# A nanobody against a YlxR domain, mutation by mutation

Our target is a YlxR domain-containing protein from Mycoplasmatota.

Target sequence: MNEKNKIPYTRKCIITNEIVNHELLIRFDYNKSKNEVNLDLDRTLKGRGCYMLLNVENWTKAKKTKALNRAFRTNVSKETYDKIDKIIQEVLNEQEKYKN

Starting nanobody, numbered sequentially along the chain: QVQLQESGGGLVQAGGSLRLTCALSERLSSISALGWFRQPPGKEREFVASLRRRDGRTHYTDSVKGRFTISRDNAENTLYLQMNSLKTEDTAVYYCAAALFGTATSVEAYIYWGQGTQVTVSS

Predicted structure:
Amino acid sequence: MNEKNKIPYTRKCIITNEIVNHELLIRFDYNKSKNEVNLDLDRTLKGRGCYMLLNVENWTKAKKTKALNRAFRTNVSKETYDKIDKIIQEVLNEQEKYKN
Amino acid sequence: QVQLQESGGGLVQAGGSLRLTCALSERLSSISALGWFRQPPGKEREFVASLRRRDGRTHYTDSVKGRFTISRDNAENTLYLQMNSLKTEDTAVYYCAAALFGTATSVEAYIYWGQGTQVTVSS
């Protein structure tokens, strides 16, 4: 039994500032030594993380406001956002198909 | 189109064993976790076990630790739940499920679901 079952498992969404169960958030990873930001769908990357509730509105705002740049205090290239966007669009499409 | 299909359920005496199998219709590179959930009669669906795809890390609900084992066959795109020392409390419809991100133990994090297979444990 985890004595902090809810609290240790929560994180803040970088767009909405809601604090929720981290399992409901998509994770982005910053590897400082390589200066690389990647989408961490399977939670295996070892860098610094930031988290977001995944929906179309939040990701649109994240891109528009360069939320990853702020969260990681580094320049995140357009190429990196485009790479992440392609994967996120696939996830969003799969979520929509399942609901139908 | 991802489909999950469970098999291996049935009626078993308390103390017995069953092995559930979940076939995934296709391999998705974006699947991050696979899991088993169950819905006991008159109750909500609850977490049983999960397996992180990349490194195989597992999580179990306390009531099944030491009795149930989740595992995967990458070559066959198949998830298993080995259930030993079954108790009448394990009676439920068992579902396999997949999440696109996270190492989820919450039902809400899973978006692909099978149809379920009934497990009934008699005393």

All the structures and binding effects we discuss come from computer prediction, and none from a laboratory experiment.

## Trial 1: F101W

We begin with F101W, and predicted binding stays about where it was. In the starting design, our first template, F101 of CDR3 rests against a hydrophobic patch formed by the target's L24, L25, I26 and L41. Tryptophan is a larger aromatic that could plausibly suit this patch, but the variant cannot be placed reliably, so we cannot read its contacts. The template stays.

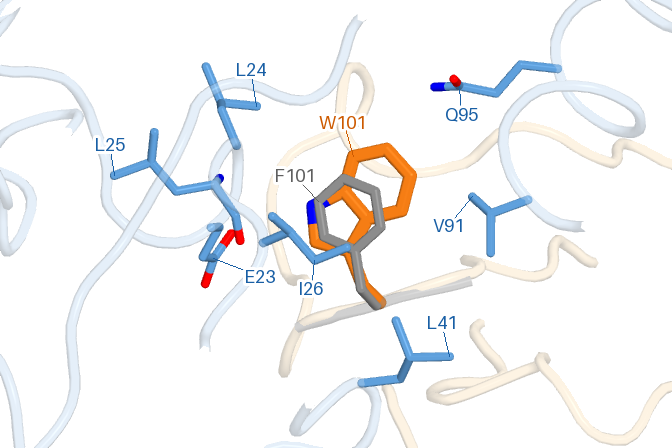
F101W near target residues L24, L25, I26 and L41, with the old side chain gray, the new one orange and the target's residues blue. The close-ups each come from a single predicted structure, whose polar contacts are dashed; some don't hold up in repeat predictions, and the text doesn't count them.

## Trial 2: T105S

Introducing T105S leaves the predicted affinity essentially unchanged. T105, also in CDR3, hydrogen-bonds to the target's E23 through its backbone, something serine could do equally well. That may explain the tie, though the variant's pose is too uncertain to confirm it. We keep threonine.

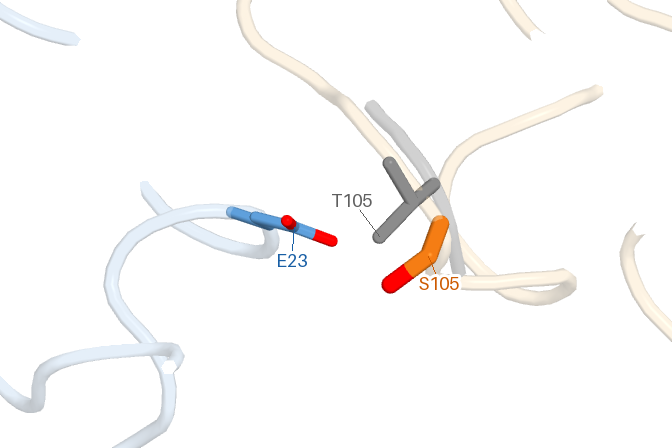
T105S beside the target's E23.

## Trial 3: F101L + A104Y + Y112L

The F101L + A104Y + Y112L variant is predicted to bind less tightly than the template. These CDR3 mutations remove the aromatic ring from the hydrophobic patch, put a bulky ring where A104 touches the target's E23, and delete the hydroxyl of Y112, which hydrogen-bonds to the target's E94. Any of them could be costly, and no dependable pose emerges to guide us. We take none forward.

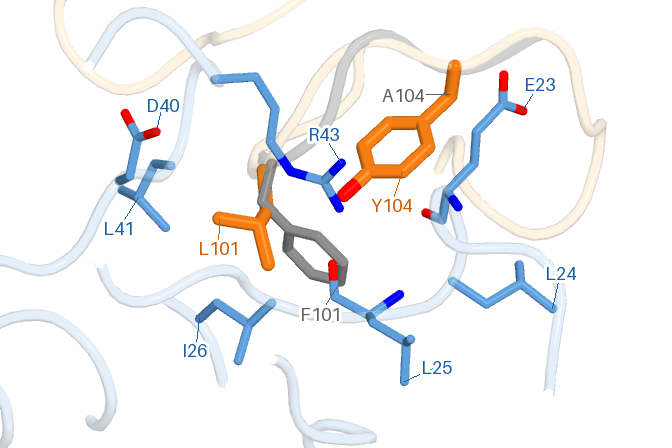
F101L and A104Y, with the variant laid onto the template's pose, near target residues E23, L24, I26 and L41.

## Trial 4: F101W + G102A + I111L

With F101W + G102A + I111L, predicted binding improves greatly. Where phenylalanine offered only nonpolar contact, W101 hydrogen-bonds to the backbone of the target's E23 while leaning on its L41 and V91. A102 keeps glycine's backbone-to-backbone bond with L41 and adds contact with the target's D42 and R43. Further along CDR3, L111 touches the target's Q95, as isoleucine did, and also reaches Y98 in the same helix.

Elsewhere, the binder's S32 gains a hydrogen bond to D42 and its T103 gains one to E23, while A104 trades packing against E23 for a backbone bond. Remember that F101W alone made no clear difference. The gain therefore seems to need at least one of its companions, but we cannot divide the credit. This variant becomes the template.

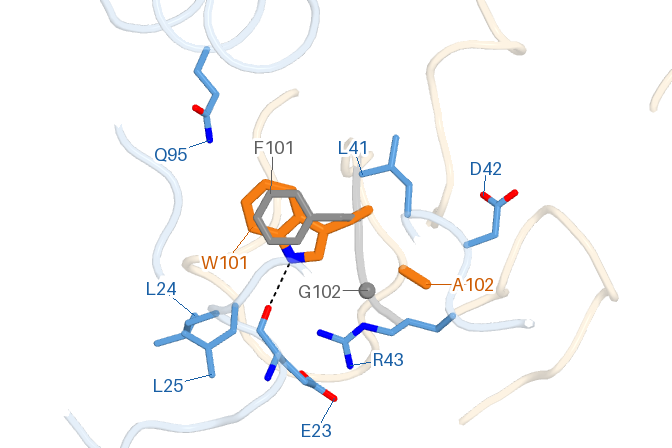
F101W and G102A among target residues E23, L25, L41, D42 and R43.

## Trial 5: W101Q

In the presence of W101Q, modelled binding is diminished. Glutamine preserves the bond to the target's E23 backbone and adds one to its R43, but gives up the ring's contacts with L41 and V91. The binder's S29 and S30 gain bonds to the target's E94, while R52 in CDR2 loses its bond to the R43 backbone. New polar contacts apparently cannot replace an aromatic ring on this patch. W101 stays.

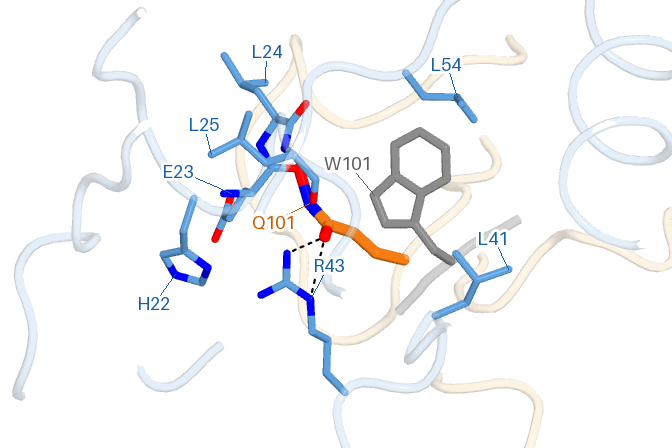
W101Q with target residues E23, L25, L41 and R43.

## Trial 6: T103V

For T103V, predicted binding goes up. In CDR3, T103 hydrogen-bonds to the target's E23; valine, nearly the same shape with a methyl in place of the hydroxyl, simply lies against that residue. Why would losing a bond help? A hydroxyl must shed water to meet its partner, so the bond may have been worth less than nonpolar contact with the glutamate. V103 joins the template.

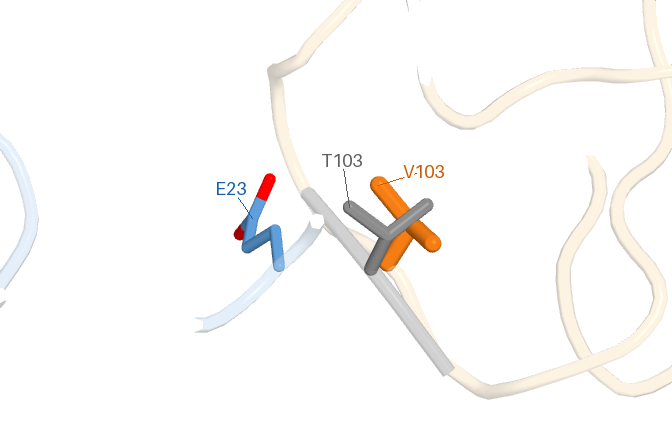
T103V next to the target's E23.

## Trial 7: A109L

Introducing A109L sharply lowers the predicted affinity. A109, in CDR3, only grazes the target's E23 and L24, so you might imagine room for a larger hydrophobic group. The leucine variant, however, has no trustworthy placement on the target. Perhaps the gap is too narrow, or the loop needs a small residue to hold its shape. We retain alanine.

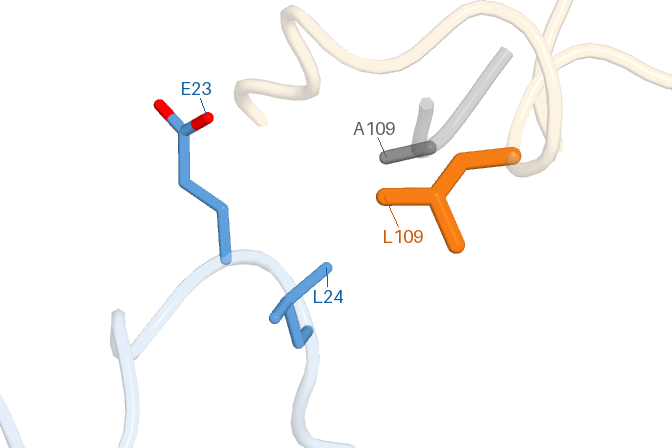
A109L near the target's E23 and L24.

## Trial 8: A102V

The A102V variant is predicted to bind far less tightly than the template. A102 pairs its backbone with that of the target's L41 and sits against D42 and R43 in the same loop. We have no reliable structure for the variant, but backbone pairing demands a close approach, which a branched side chain could well obstruct. A102 remains.

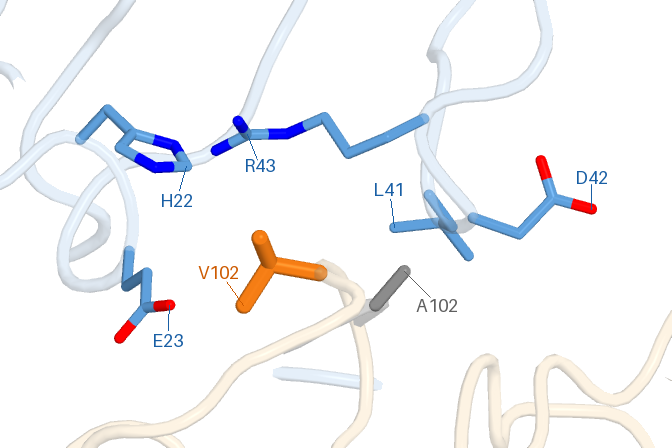
A102V beside target residues L41, D42 and R43.

## Trial 9: S32I

With S32I, predicted binding weakens severely. Here we are in CDR1, where S32 hydrogen-bonds to the target's D42. Isoleucine cannot make that side-chain bond and would set a greasy group beside a carboxylate. That is a reasonable explanation, though an inferred one, since the variant finds no convincing pose. The template is unchanged.

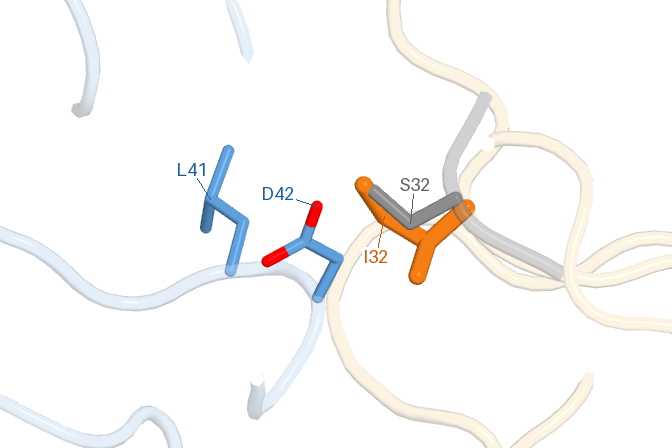
S32I near the target's L41 and D42.

## Trial 10: A109Y

In the presence of A109Y, modelled binding is greatly diminished. Tyrosine replaces alanine's faint contact with the target's E23 and L24 with something we cannot see, because the pose is again uncertain. An aliphatic and an aromatic replacement have now both fared badly, which points toward size as the problem. We stay with A109.

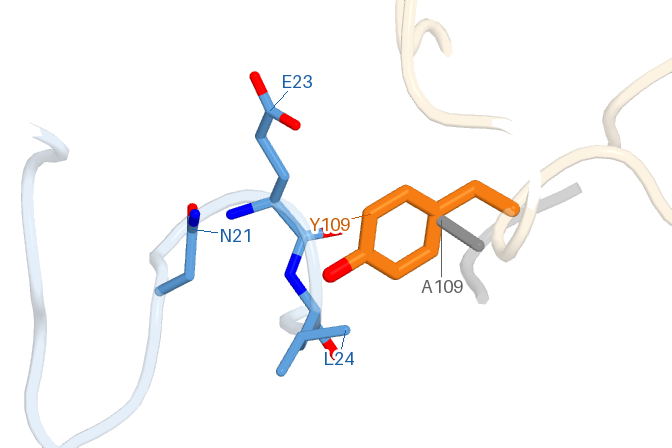
A109Y with target residues N21, E23 and L24.

## Trial 11: S32G + V103R + A104F

For S32G + V103R + A104F, predicted binding goes down a long way. Glycine removes the serine's bond to the target's D42. Arginine replaces the compact valine against the target's E23, and phenylalanine adds bulk where the A104 backbone bonds to that glutamate. You might hope for an arginine salt bridge, but there is no credible pose in which to look for one. We cannot single out a cause, and the set is dropped.

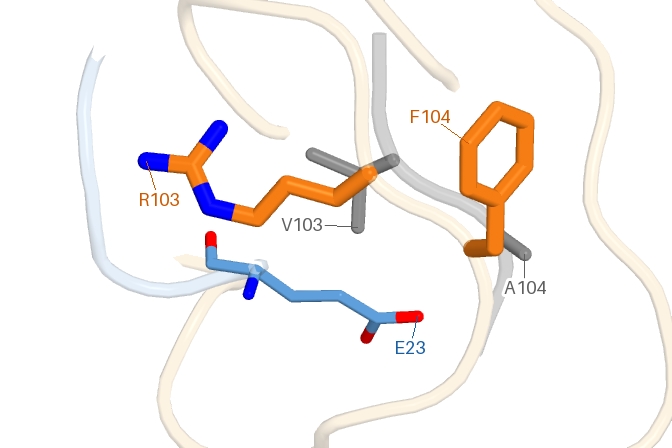
V103R and A104F near the target's E23.

## Trial 12: S106A

Introducing S106A raises the predicted affinity. This CDR3 serine uses its hydroxyl to bond with the target's N21 and E23. Alanine gives up those bonds while keeping the backbone bond to E23 and the packing against it. Elsewhere, the binder's W113 gains a backbone bond to the target's Y98, and W101 loses contact with the target's L25.

As at position 103, a hydroxyl beside E23 proves dispensable, perhaps because its bonds do not repay the cost of leaving water. A106 enters the template.

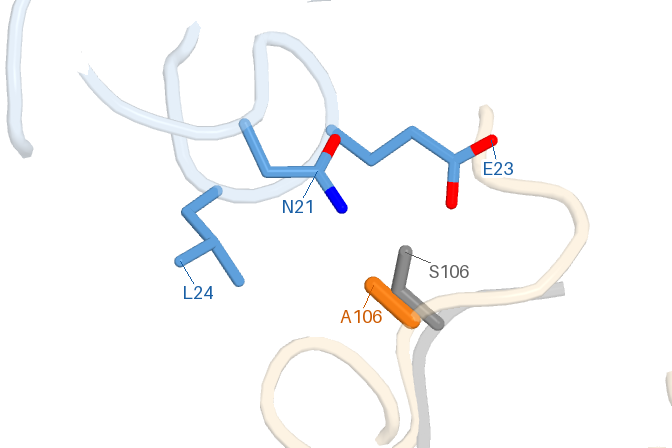
S106A beside target residues N21, E23 and L24.

## Trial 13: S32G + L100Y + A106L

The S32G + L100Y + A106L variant is predicted to bind much less tightly than the template. G32 hardly reaches the target's D42, so serine's hydrogen bond is gone. Y100, in CDR3, contacts the target's V91 just as leucine did. L106 keeps the backbone bond to the target's E23 and spreads onto N21 and L24, but the added contact does not rescue the design.

Both variants containing S32G have done poorly, which makes it a suspect, although it is never tested alone. We keep the template.

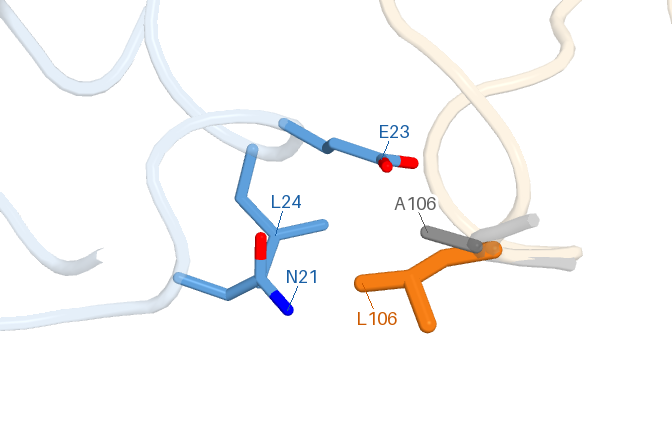
A106L among target residues N21, E23 and L24.

## Trial 14: W101R

With W101R, predicted binding weakens drastically. In the template, W101 bonds to the backbone of the target's E23 and L25 and lies against I26 and L41. Arginine keeps those bonds and the L41 contact, but loses I26 and brings a positive charge close to the target's R43. Repulsion probably compounds the loss of the ring. As with glutamine, hydrogen bonding alone seems insufficient here, and tryptophan stays.

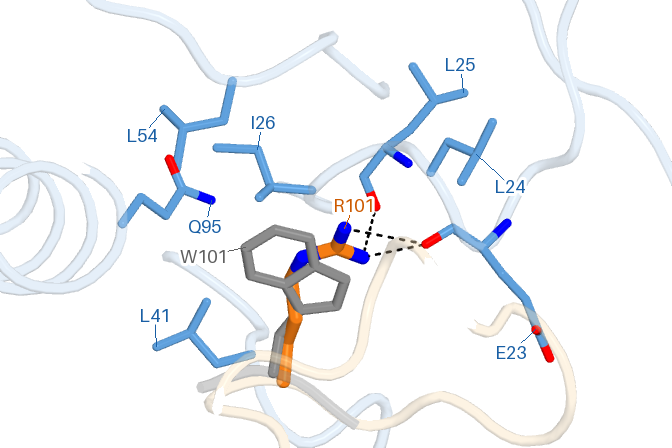
W101R with target residues E23, L25, I26 and L41.

## Trial 15: Y112S

In the presence of Y112S, modelled binding is much reduced. Y112, at the end of CDR3, hydrogen-bonds to the target's E94 and rests against its Y98. Serine still touches Y98 but no longer bonds to E94, and the backbone bond from the binder's W113 to Y98 also disappears. We have removed both bonds and bulk, so this trial alone cannot say which matters. Y112 is retained.

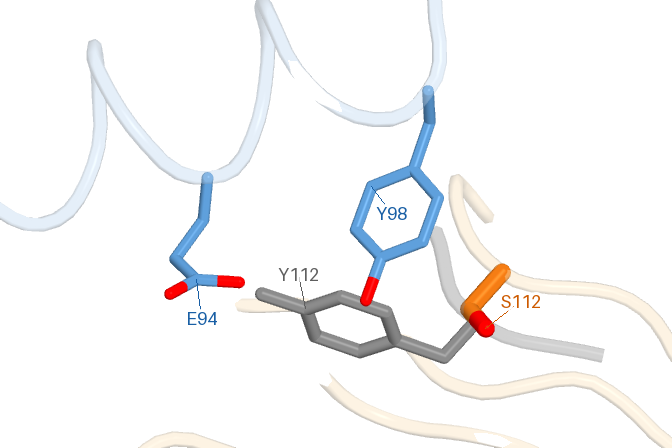
Y112S near the target's E94 and Y98.

## Trial 16: Y112I

For Y112I, predicted binding stays roughly level. Isoleucine loses the same bonds as serine and likewise touches the target's Y98. This time the binder's N-terminus also engages, with Q1 bonding to the target's K97 backbone and the V2 backbone bonding to Y98.

So the bond to E94 looks expendable. Serine more likely suffers from too little hydrophobic bulk against Y98, though the new N-terminal contacts may also help isoleucine. With no clear gain, we keep tyrosine.

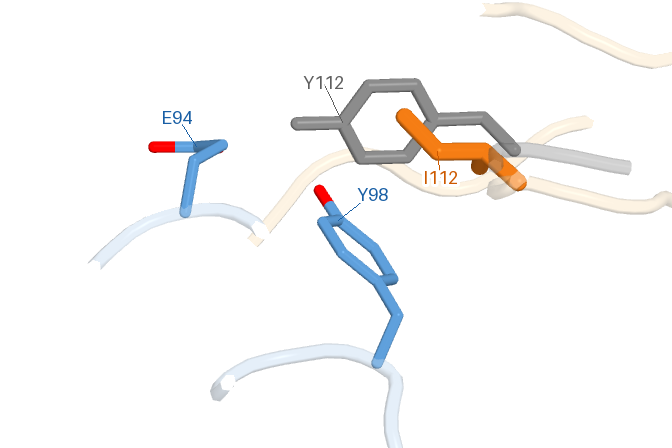
Y112I near the target's E94 and Y98.

## Trial 17: A102V + T105Y + L111E

Introducing A102V + T105Y + L111E cuts the predicted affinity steeply. Valine again occupies the close approach to the target's L41, and tyrosine adds bulk where T105 makes its backbone bond to the target's E23. Glutamate replaces a leucine nestled against the target's E94, Q95 and Y98, risking repulsion from E94.

No reliable pose results. Since A102V was very damaging by itself, we learn little about its companions, and none is kept.

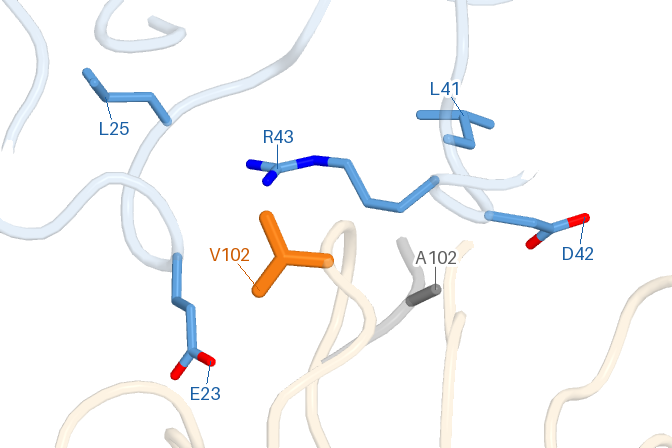
A102V with target residues E23, L41, D42 and R43.

## Trial 18: A104Q

The A104Q variant is predicted to bind about as tightly as the template. Both residues hydrogen-bond to the target's E23 through the backbone, and the longer glutamine adds no contact. The main chain seems to do the work at this position. Alanine stays.

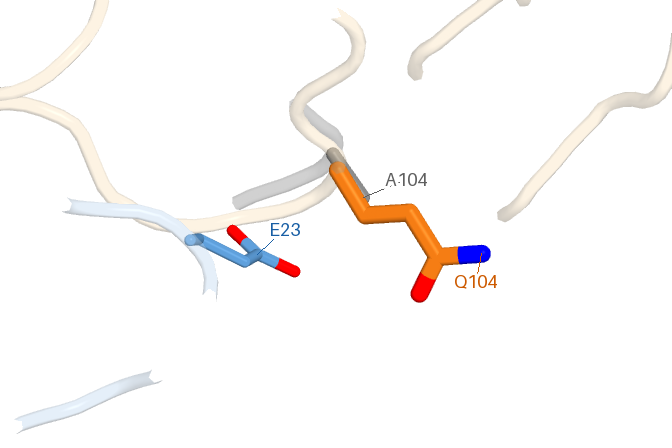
A104Q beside the target's E23.

## Trial 19: S32R

With S32R, predicted binding improves. Serine touches and hydrogen-bonds to the target's D42; arginine forms a salt bridge with it and also lies against the target's L41. Compare isoleucine, which was so damaging here. A larger residue evidently can fit, and the likely difference is that arginine pairs a flexible chain with a charge that complements the aspartate. R32 joins the template.

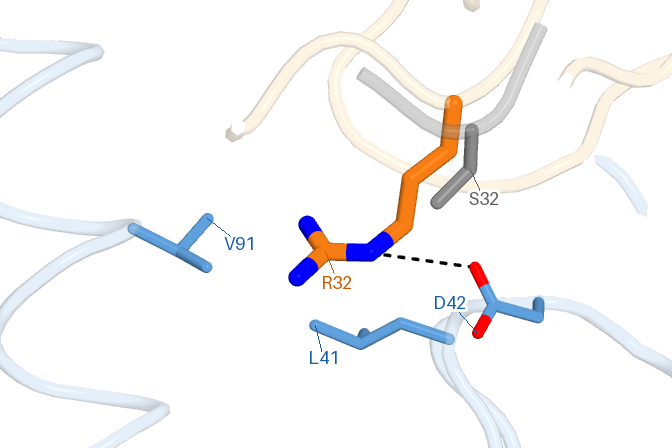
S32R with target residues L41, D42 and V91.

## The resulting design

The best design overall carries S32R + F101W + G102A + T103V + S106A + I111L. It is predicted to bind far better than the starting nanobody, with a confidently modelled interface.

Final sequence: QVQLQESGGGLVQAGGSLRLTCALSERLSSIRALGWFRQPPGKEREFVASLRRRDGRTHYTDSVKGRFTISRDNAENTLYLQMNSLKTEDTAVYYCAAALWAVATAVEAYLYWGQGTQVTVSS

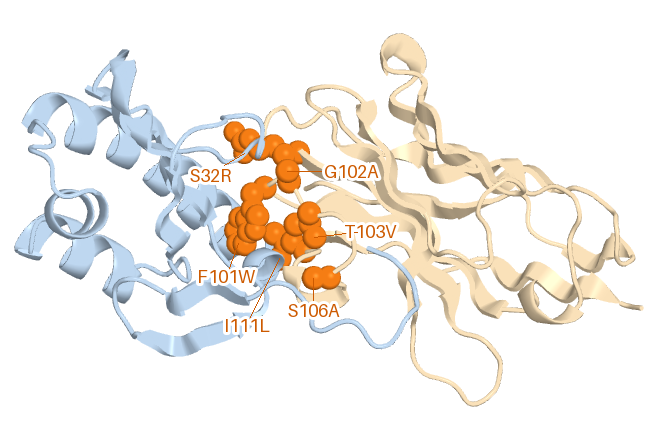
The whole final complex, with the target pale blue, the binder pale orange and the side chains that differ from the start as orange spheres.

## What this target wants from a binder

The predictions favor an interface carried mainly by CDR3, with an aromatic residue at 101. Tryptophan there covers the target's L25, I26 and L41 while bonding to nearby backbone; glutamine and arginine are poor substitutes. Next door, position 102 should stay small enough to pair its backbone with L41, so avoid valine.

Around the target's E23, the models favor backbone hydrogen bonds from binder positions 104 to 106, with compact nonpolar side chains, valine at 103 and alanine at 106. Glutamine at 104 and serine at 105 are tolerated without benefit. Keep 109 small, because leucine and tyrosine both carry heavy predicted penalties.

At the target's D42, the predictions favor positive charge. The binder's R32 forms a salt bridge there, and isoleucine in its place is one to avoid. In CDR2, R54 also bridges to D42 and R52 bonds to the target's R43 backbone, though neither is varied in these trials.

Finally, along the target's helix from V91 to Y98, the favored design presents leucines at 100 and 111 and a substantial hydrophobic side chain at 112, where tyrosine or isoleucine serves and serine falls short.